# A minibinder against the Listeria ppGpp-regulated growth inhibitor

The starting design is an 86-residue minibinder that rests an N-terminal loop and two helices against the ppGpp-regulated growth inhibitor of Listeria.

Target: MTSGNTELLRSGQIIMLNLSPTSGHRTCLVLSDQIPNSNMVSVAAITSTIRRFPLHIDLPEGLITSGQVLLEQNRMVDANARGFKIIEEVPLGVMDEAKDLLSILFDI

Starting design: DPVEFPEDSPEYYEQIERQLENAAGFLIDAEARGEPLSDRELRALARLAEAFAEMKPHFPPDETSRERIAVMEEALAIFRRRLAAQ

Backbone model:
């Protein structure tokens, strides 16, 4: 558990992200490396509720976090302003799958 | 700003519609330039085609969505031809 936000977020990290007062906290997958002169980072929420949809990515067994990454719900957020805690890093296969879809979805 | 939209919200469907249109544009542009697609790109496009089929009934019946759907249908025809050539 990180006591402060002293490092830049990296793609592949699962974080607990503070939301609005009405939403509380949200577990998210970090999709992009945080740019040093910007607090903005791309994330996608993770849900423990399984709903089959082609843009959902199943998390593998063995992680602290279980469920699906909601890739169609990707967002740019200011994680430092919201506050976050780093939980773990996903295997490269999860990020490879996410990046394959994101590269086409964002035409990059 | 919310991290996610409620499912069944207009914003949820609008963001998926835009995402699928962007993916369609990628494929249409690649076809126009005669560019090959990697196996990874083809597998990703297959998932996007499946998403389009599932989401299409939920898109609003307005002119903007009809135009976007037409672009997505063009891309789907290209994708199917590329798969048949495998």
């Amino acid at each position: 558990m990180t006591s402060g936000n002293t490092e830049l977020l990296r793609s592949g990290q699962i974080i607990m992200l503070n939301l609005s007062p009405t939403s509380g906290h949200r577990t998210c997958l970090v999709l992009s490396d945080q740019i040093p002169n910007s607090n903005m980072v791309s994330v996608a929420a993770i849900t423990s509720t399984i709903r089959r949809f082609p843009l959902h990515i199943d998390l593998p067994e063995g992680l602290i976090t279980s469920g699906q990454v909601l890739l169609e719900q990707n967002r740019m957020v200011d994680a430092n302003a919201r506050g976050f805690k780093i939980i773990e890093e996903v295997p490269l296969g999860v990020m490879d799958e996410a990046k394959d879809l994101l590269s086409i979805l964002f035409d990059i | 700003d919310p991290v996610e939209f409620p499912e069944d919200s207009p914003e949820y469907y609008e963001q998926i519609e835009r995402q699928l249109e962007n993916a369609a544009g990628f494929l249409i542009d690649a076809e126009a330039r005669g560019e090959p697609l990697s196996d990874r790109e083809l597998r990703a496009l297959a998932r996007l085609a499946e998403a389009f089929a599932e989401m299409k009934p939920h898109f609003p019946p307005d002119e903007t969505s009809r135009e976007r759907i037409a672009v997505m249908e063009e891309a789907l025809a290209i994708f199917r031809r590329r798969l048949a050539a495998q």

The binder's loop runs past target R26, R51 and R75. Helix 1 meets the target loop around E72 and Q73, while helix 2 covers target F53 and P54 and the helix bearing L101, I104 and L105. All structures here are modeled, so every effect on binding is a prediction rather than a measurement.

Each variant places substitutions in the parent sequence, the best binder so far, which is initially the starting design.

## The N-terminal loop and the helical faces

E4I+Y12F+L48W alters E4, salt-bridged to target R26; Y12, hydrogen-bonded to target R51 and E72; and L48, against target L101, I104 and L105. Computed binding goes down sharply. Those polar bonds vanish and W48 retains only target L105, so lost bonding and poor fit may both contribute.

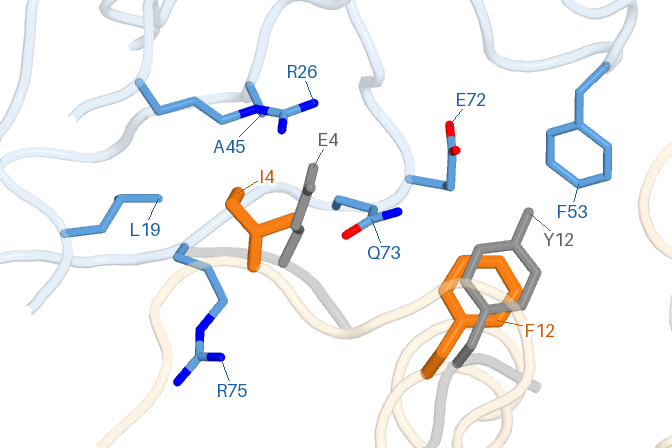
E4I and Y12F, old side chains gray and new ones orange, with target R26, E72 and Q73 in blue. Only one of the repeated predictions is pictured each time, with dashes for its possible hydrogen bonds; some don't hold up in repeat predictions, and the text doesn't count them.

Q19R+E41Q changes Q19, which hydrogen-bonds to the backbone of target E72, and E41, which lies against target I104. The variant ranks far worse. It has no reliable modeled placement, leaving the cause unclear.

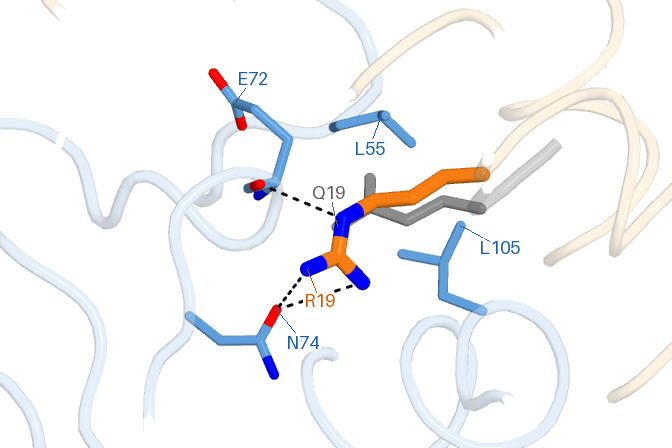
Q19R beside target E72, N74 and L105.

E7Y+R40K+M55N replaces E7 and R40, salt-bridged to target R51 and D100 respectively, and M55, which touches target F53. This is predicted to diminish binding greatly. The new residues touch the same partners without salt bridges, and the binder loop loses contacts with target L19, R26 and R75, suggesting weaker anchoring.

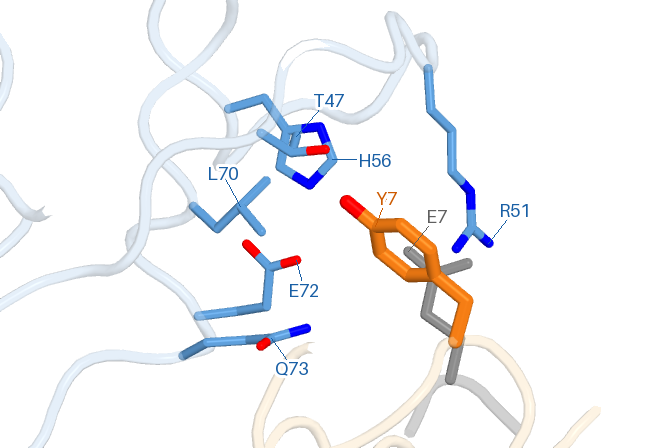
E7Y near target R51, H56 and E72.

## Helix 2 and the polar rim

R47Y replaces an arginine that pairs with target E97, touches target L101 and hydrogen-bonds to the target backbone at P54 and H56. It is expected to hurt badly. No dependable arrangement emerges, but tyrosine presumably cannot replace arginine's charge and spread of hydrogen-bond donors.

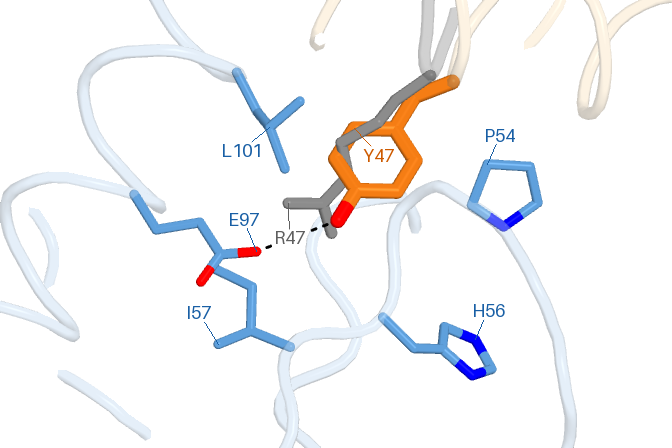
R47Y with target P54, H56 and E97.

In Q19I+R40Q+E50F, the original residues meet target E72, D100 and P54 respectively. Computed binding falls steeply. I19 reaches target L105, but the backbone hydrogen bond to target E72 and the salt bridge to target D100 disappear. Added hydrophobic surface apparently does not compensate.

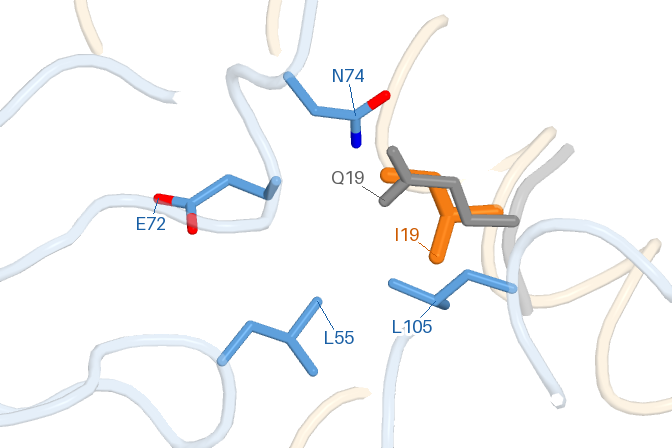
Q19I among target L55, E72 and L105.

E54D shortens a helix 2 residue resting on target F53. The variant ranks worse. D54 only grazes target F53 and P54, so reach probably matters here, although aspartate's lower helix propensity could also contribute.

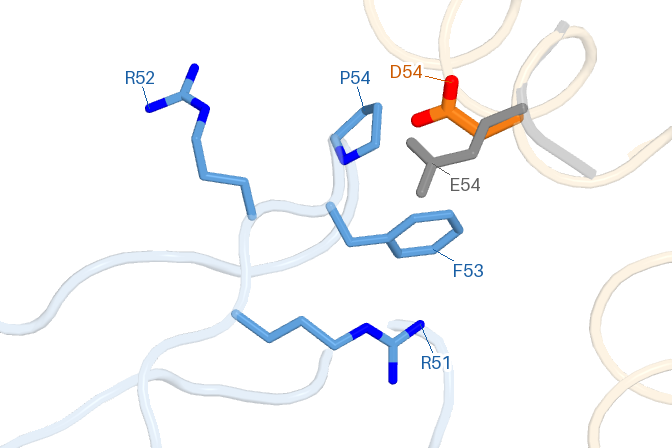
E54D next to target F53 and P54.

D1N+L45Q+R47K changes D1, whose backbone bonds to target R82; L45, on target I104; and R47, the partner of target E97. The set is predicted to diminish binding severely. Its placement is uncertain. As with R47Y, losing the arginine may matter, but that effect is not isolated here.

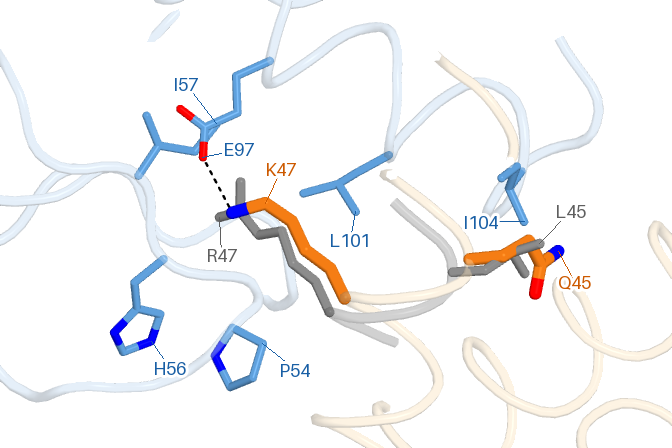
R47K and L45Q with target E97, L101 and I104.

## Around the target's E72 loop

Y12D+Q15N shortens helix 1 residues that together hydrogen-bond to target R51, E72, Q73 and R75. The variant ranks much worse. The model offers no trustworthy contacts, though lost reach and a new negative charge near target E72 are plausible causes.

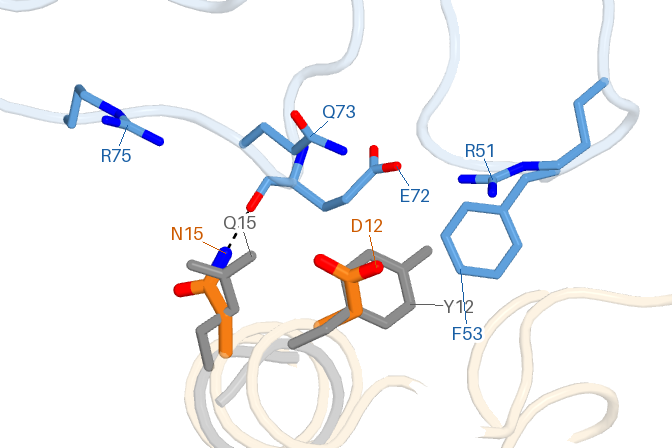
Y12D and Q15N facing target R51, E72, Q73 and R75.

F5K+E7H+E50D alters F5, against target R75; E7, paired with target R51; and E50, on target P54. Computed binding goes far down. K5 finds no stable partner, H7 scarcely reaches target R51, and D50 keeps its contact. A more positive loop may suit this arginine-rich surface poorly.

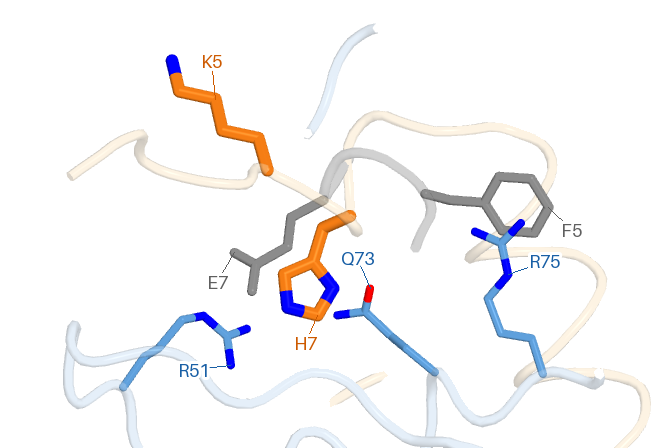
E7H and F5K near target R51, Q73 and R75.

Q19H puts a ring in place of the glutamine bonded to the backbone of target E72. It is expected to hurt. H19 keeps that bond and touches target L105, while binder L48 loses its own contact with that leucine. The ring may be displacing useful packing.

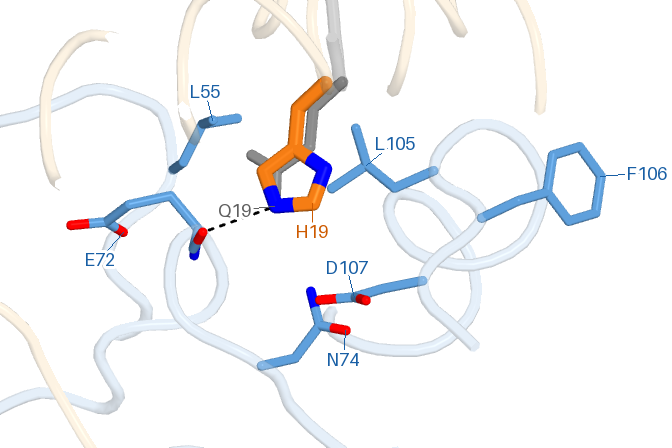
Q19H with target E72, N74 and L105.

## The hydrophobic patch from target F53 to L105

F26P+A51V changes F26, on target I104, and A51, against target F53 and P54. The pair is predicted to diminish binding greatly. The binder cannot be placed with confidence. Proline may disrupt helix 1, and branched valine may crowd a site sized for alanine.

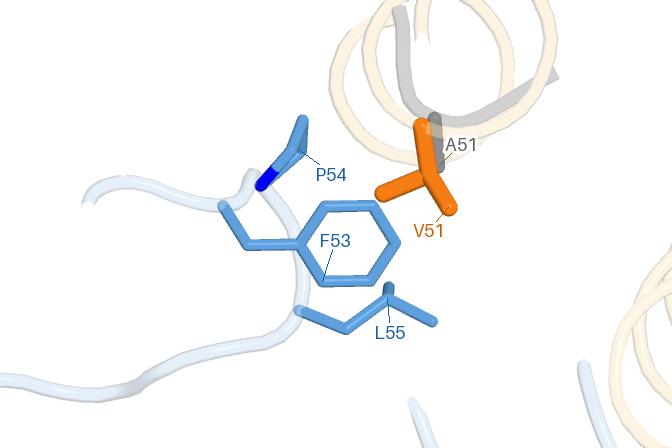
A51V, overlaid on the parent's pose, beside target F53, P54 and L55.

L48F enlarges the helix 2 leucine lying against target L101, I104 and L105. Computed binding goes up. F48 keeps these neighbors and adds target L55, so its flat ring probably fills the space between the target's loop and helix more fully. This variant becomes the parent sequence.

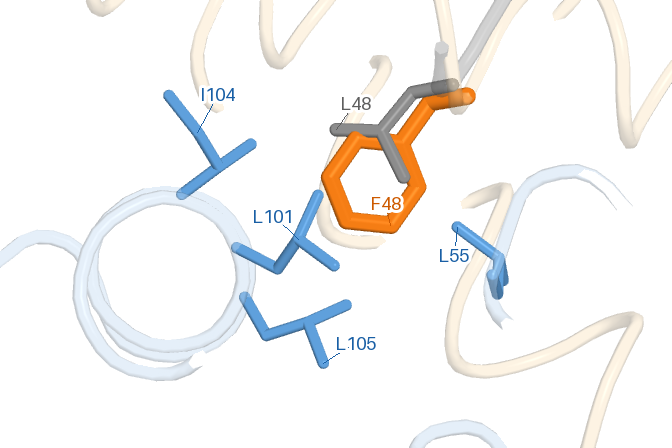
L48F amid target L55, L101, I104 and L105.

E7Y+N22I+E54M replaces E7, paired with target R51 but close to the like-charged target E72; N22, on target L105; and E54, on target F53. The variant ranks better and is carried forward. Y7 lies against target R51, I22 keeps target L105, and M54 adds target P54. Nonpolar packing and relief of repulsion may both help. E7Y also appeared in an earlier unfavorable combination, so its own effect is unresolved.

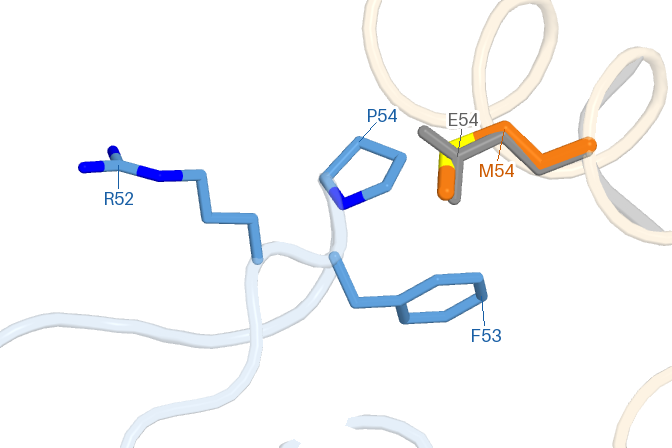
E54M alongside target R52, F53 and P54.

F26I+F48H swaps the ring touching target I104 and the ring among target L55, L101, I104 and L105. This is expected to hurt considerably. I26 keeps its partner, but H48 loses target I104 and L105. Histidine is probably too small and polar for this site.

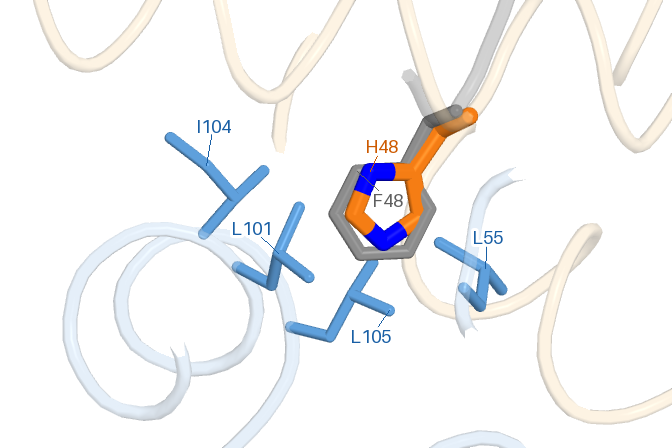
F48H with target L55, L101, I104 and L105.

P2G+A23L+F48Y changes P2, whose backbone bonds to target R75; A23, just brushing target I104; and F48 in the hydrophobic patch. Computed binding drops sharply. G2 keeps its bond, and Y48 hydrogen-bonds to the backbone of target L101 but loses target I104 and L105, which L23 now touches. The hydroxyl, the larger neighbor or both may shift the ring.

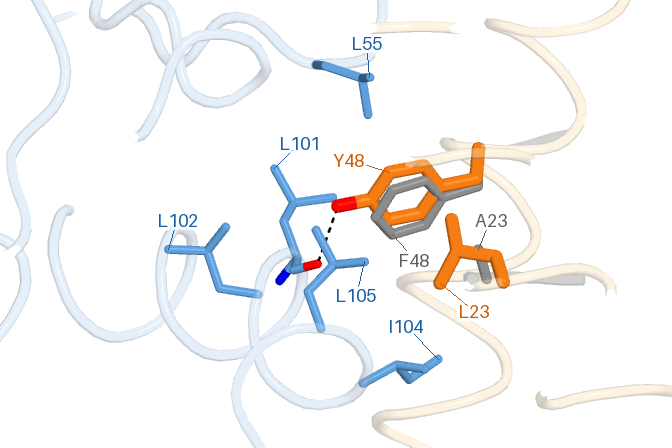
F48Y and A23L near target L101, I104 and L105.

## The patch and its borders

Q15T+E41H alters Q15, hydrogen-bonded to target R75 and the target backbone at E72 and N74, and E41, on target I104. The pair is predicted to boost binding and joins the parent sequence. T15 touches target Q73 and H41 stays on target I104. Binder Y7 gains a hydrogen bond to the backbone of target T49, while binder Y12 leaves target E72 and Q73. The loop may settle differently, but these mixed changes give no clear explanation.

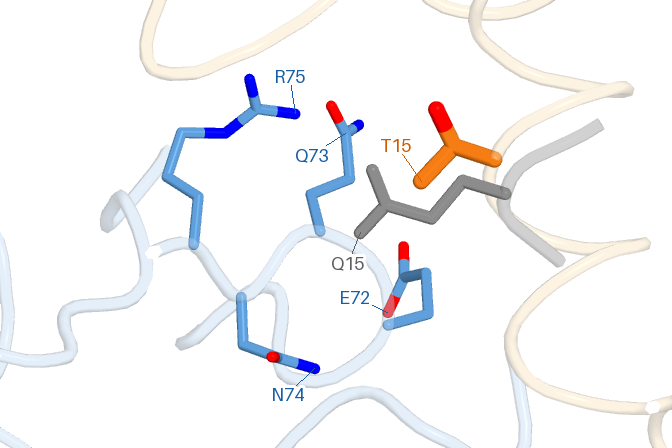
Q15T beside target E72, Q73, N74 and R75.

D1F+F48M replaces D1, backbone-bonded to target R82, and the ring spanning target L55, L101, I104 and L105. The variant ranks far worse. F1 lies against target R75, V77 and R82, but M48 loses target L101 and I104. Flexible methionine may fill the site less well than phenylalanine.

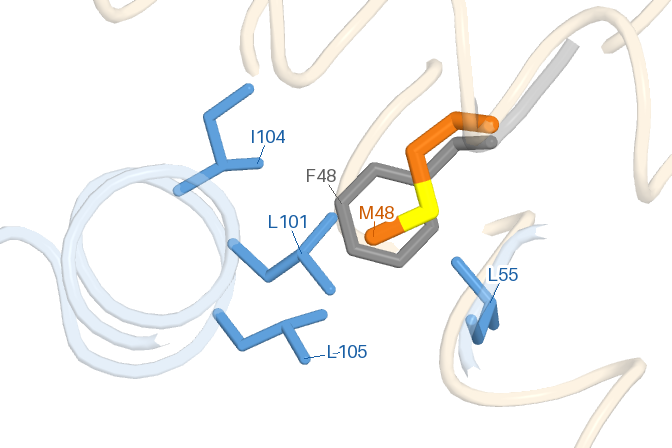
F48M among target L55, L101, I104 and L105.

F26Y+E50G changes F26, now against target I104 and D107, and E50, on target P54. Computed binding goes down steeply. Y26 keeps only target I104, G50 hardly meets target P54, and binder Y7 loses target T49. Glycine may also loosen helix 2, though neither substitution is tested alone.

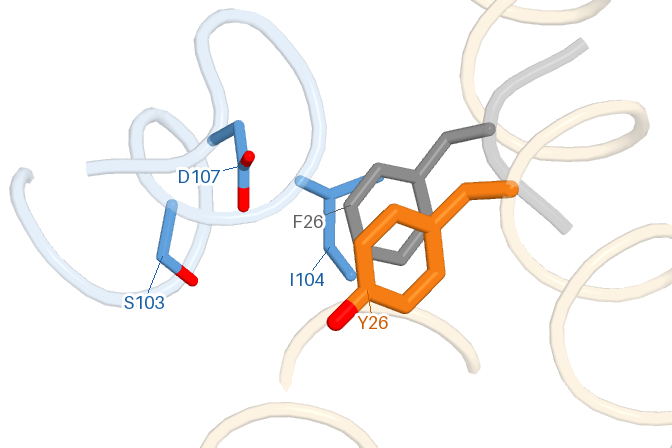
F26Y near target S103, I104 and D107.

## The interface as a whole

The best design carries E7Y+Q15T+N22I+E41H+L48F+E54M. It ranks far better than the start, and its interface is predicted with confidence.

Final design: DPVEFPYDSPEYYETIERQLEIAAGFLIDAEARGEPLSDRHLRALARFAEAFAMMKPHFPPDETSRERIAVMEEALAIFRRRLAAQ

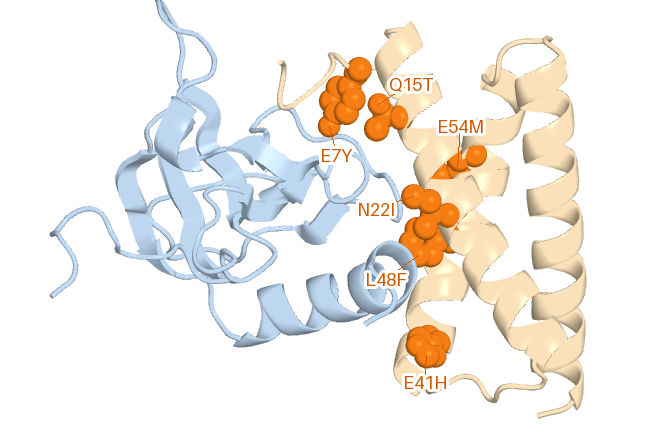
The final complex, with the target pale blue, the binder pale orange and substituted side chains as orange spheres.

The predictions favor a closely fitted hydrophobic center. The clearest evidence is for phenylalanine at binder position 48, against target L55, L101, I104 and L105. Variants with tryptophan, histidine, tyrosine or methionine there all lose that position's contact with target I104 and rank far worse, though each carries other substitutions. Around this center, the best binder places nonpolar I22 on target L105, F26 and L45 on target I104, and small A51 and long M54 on target F53 and P54.

At the rim, the predictions favor keeping binder R47 for target E97 and the nearby backbone, Q19 beside target E72 and, less certainly, R40 for target D100 and E4 for target R26. Binder Y7, T15 and H41, like I22 and M54, are supported only in combination. The models argue against shortening binder position 54 to aspartate, and probably against putting proline or glycine in the contact helices or making the N-terminal loop more positive beside the target's arginines.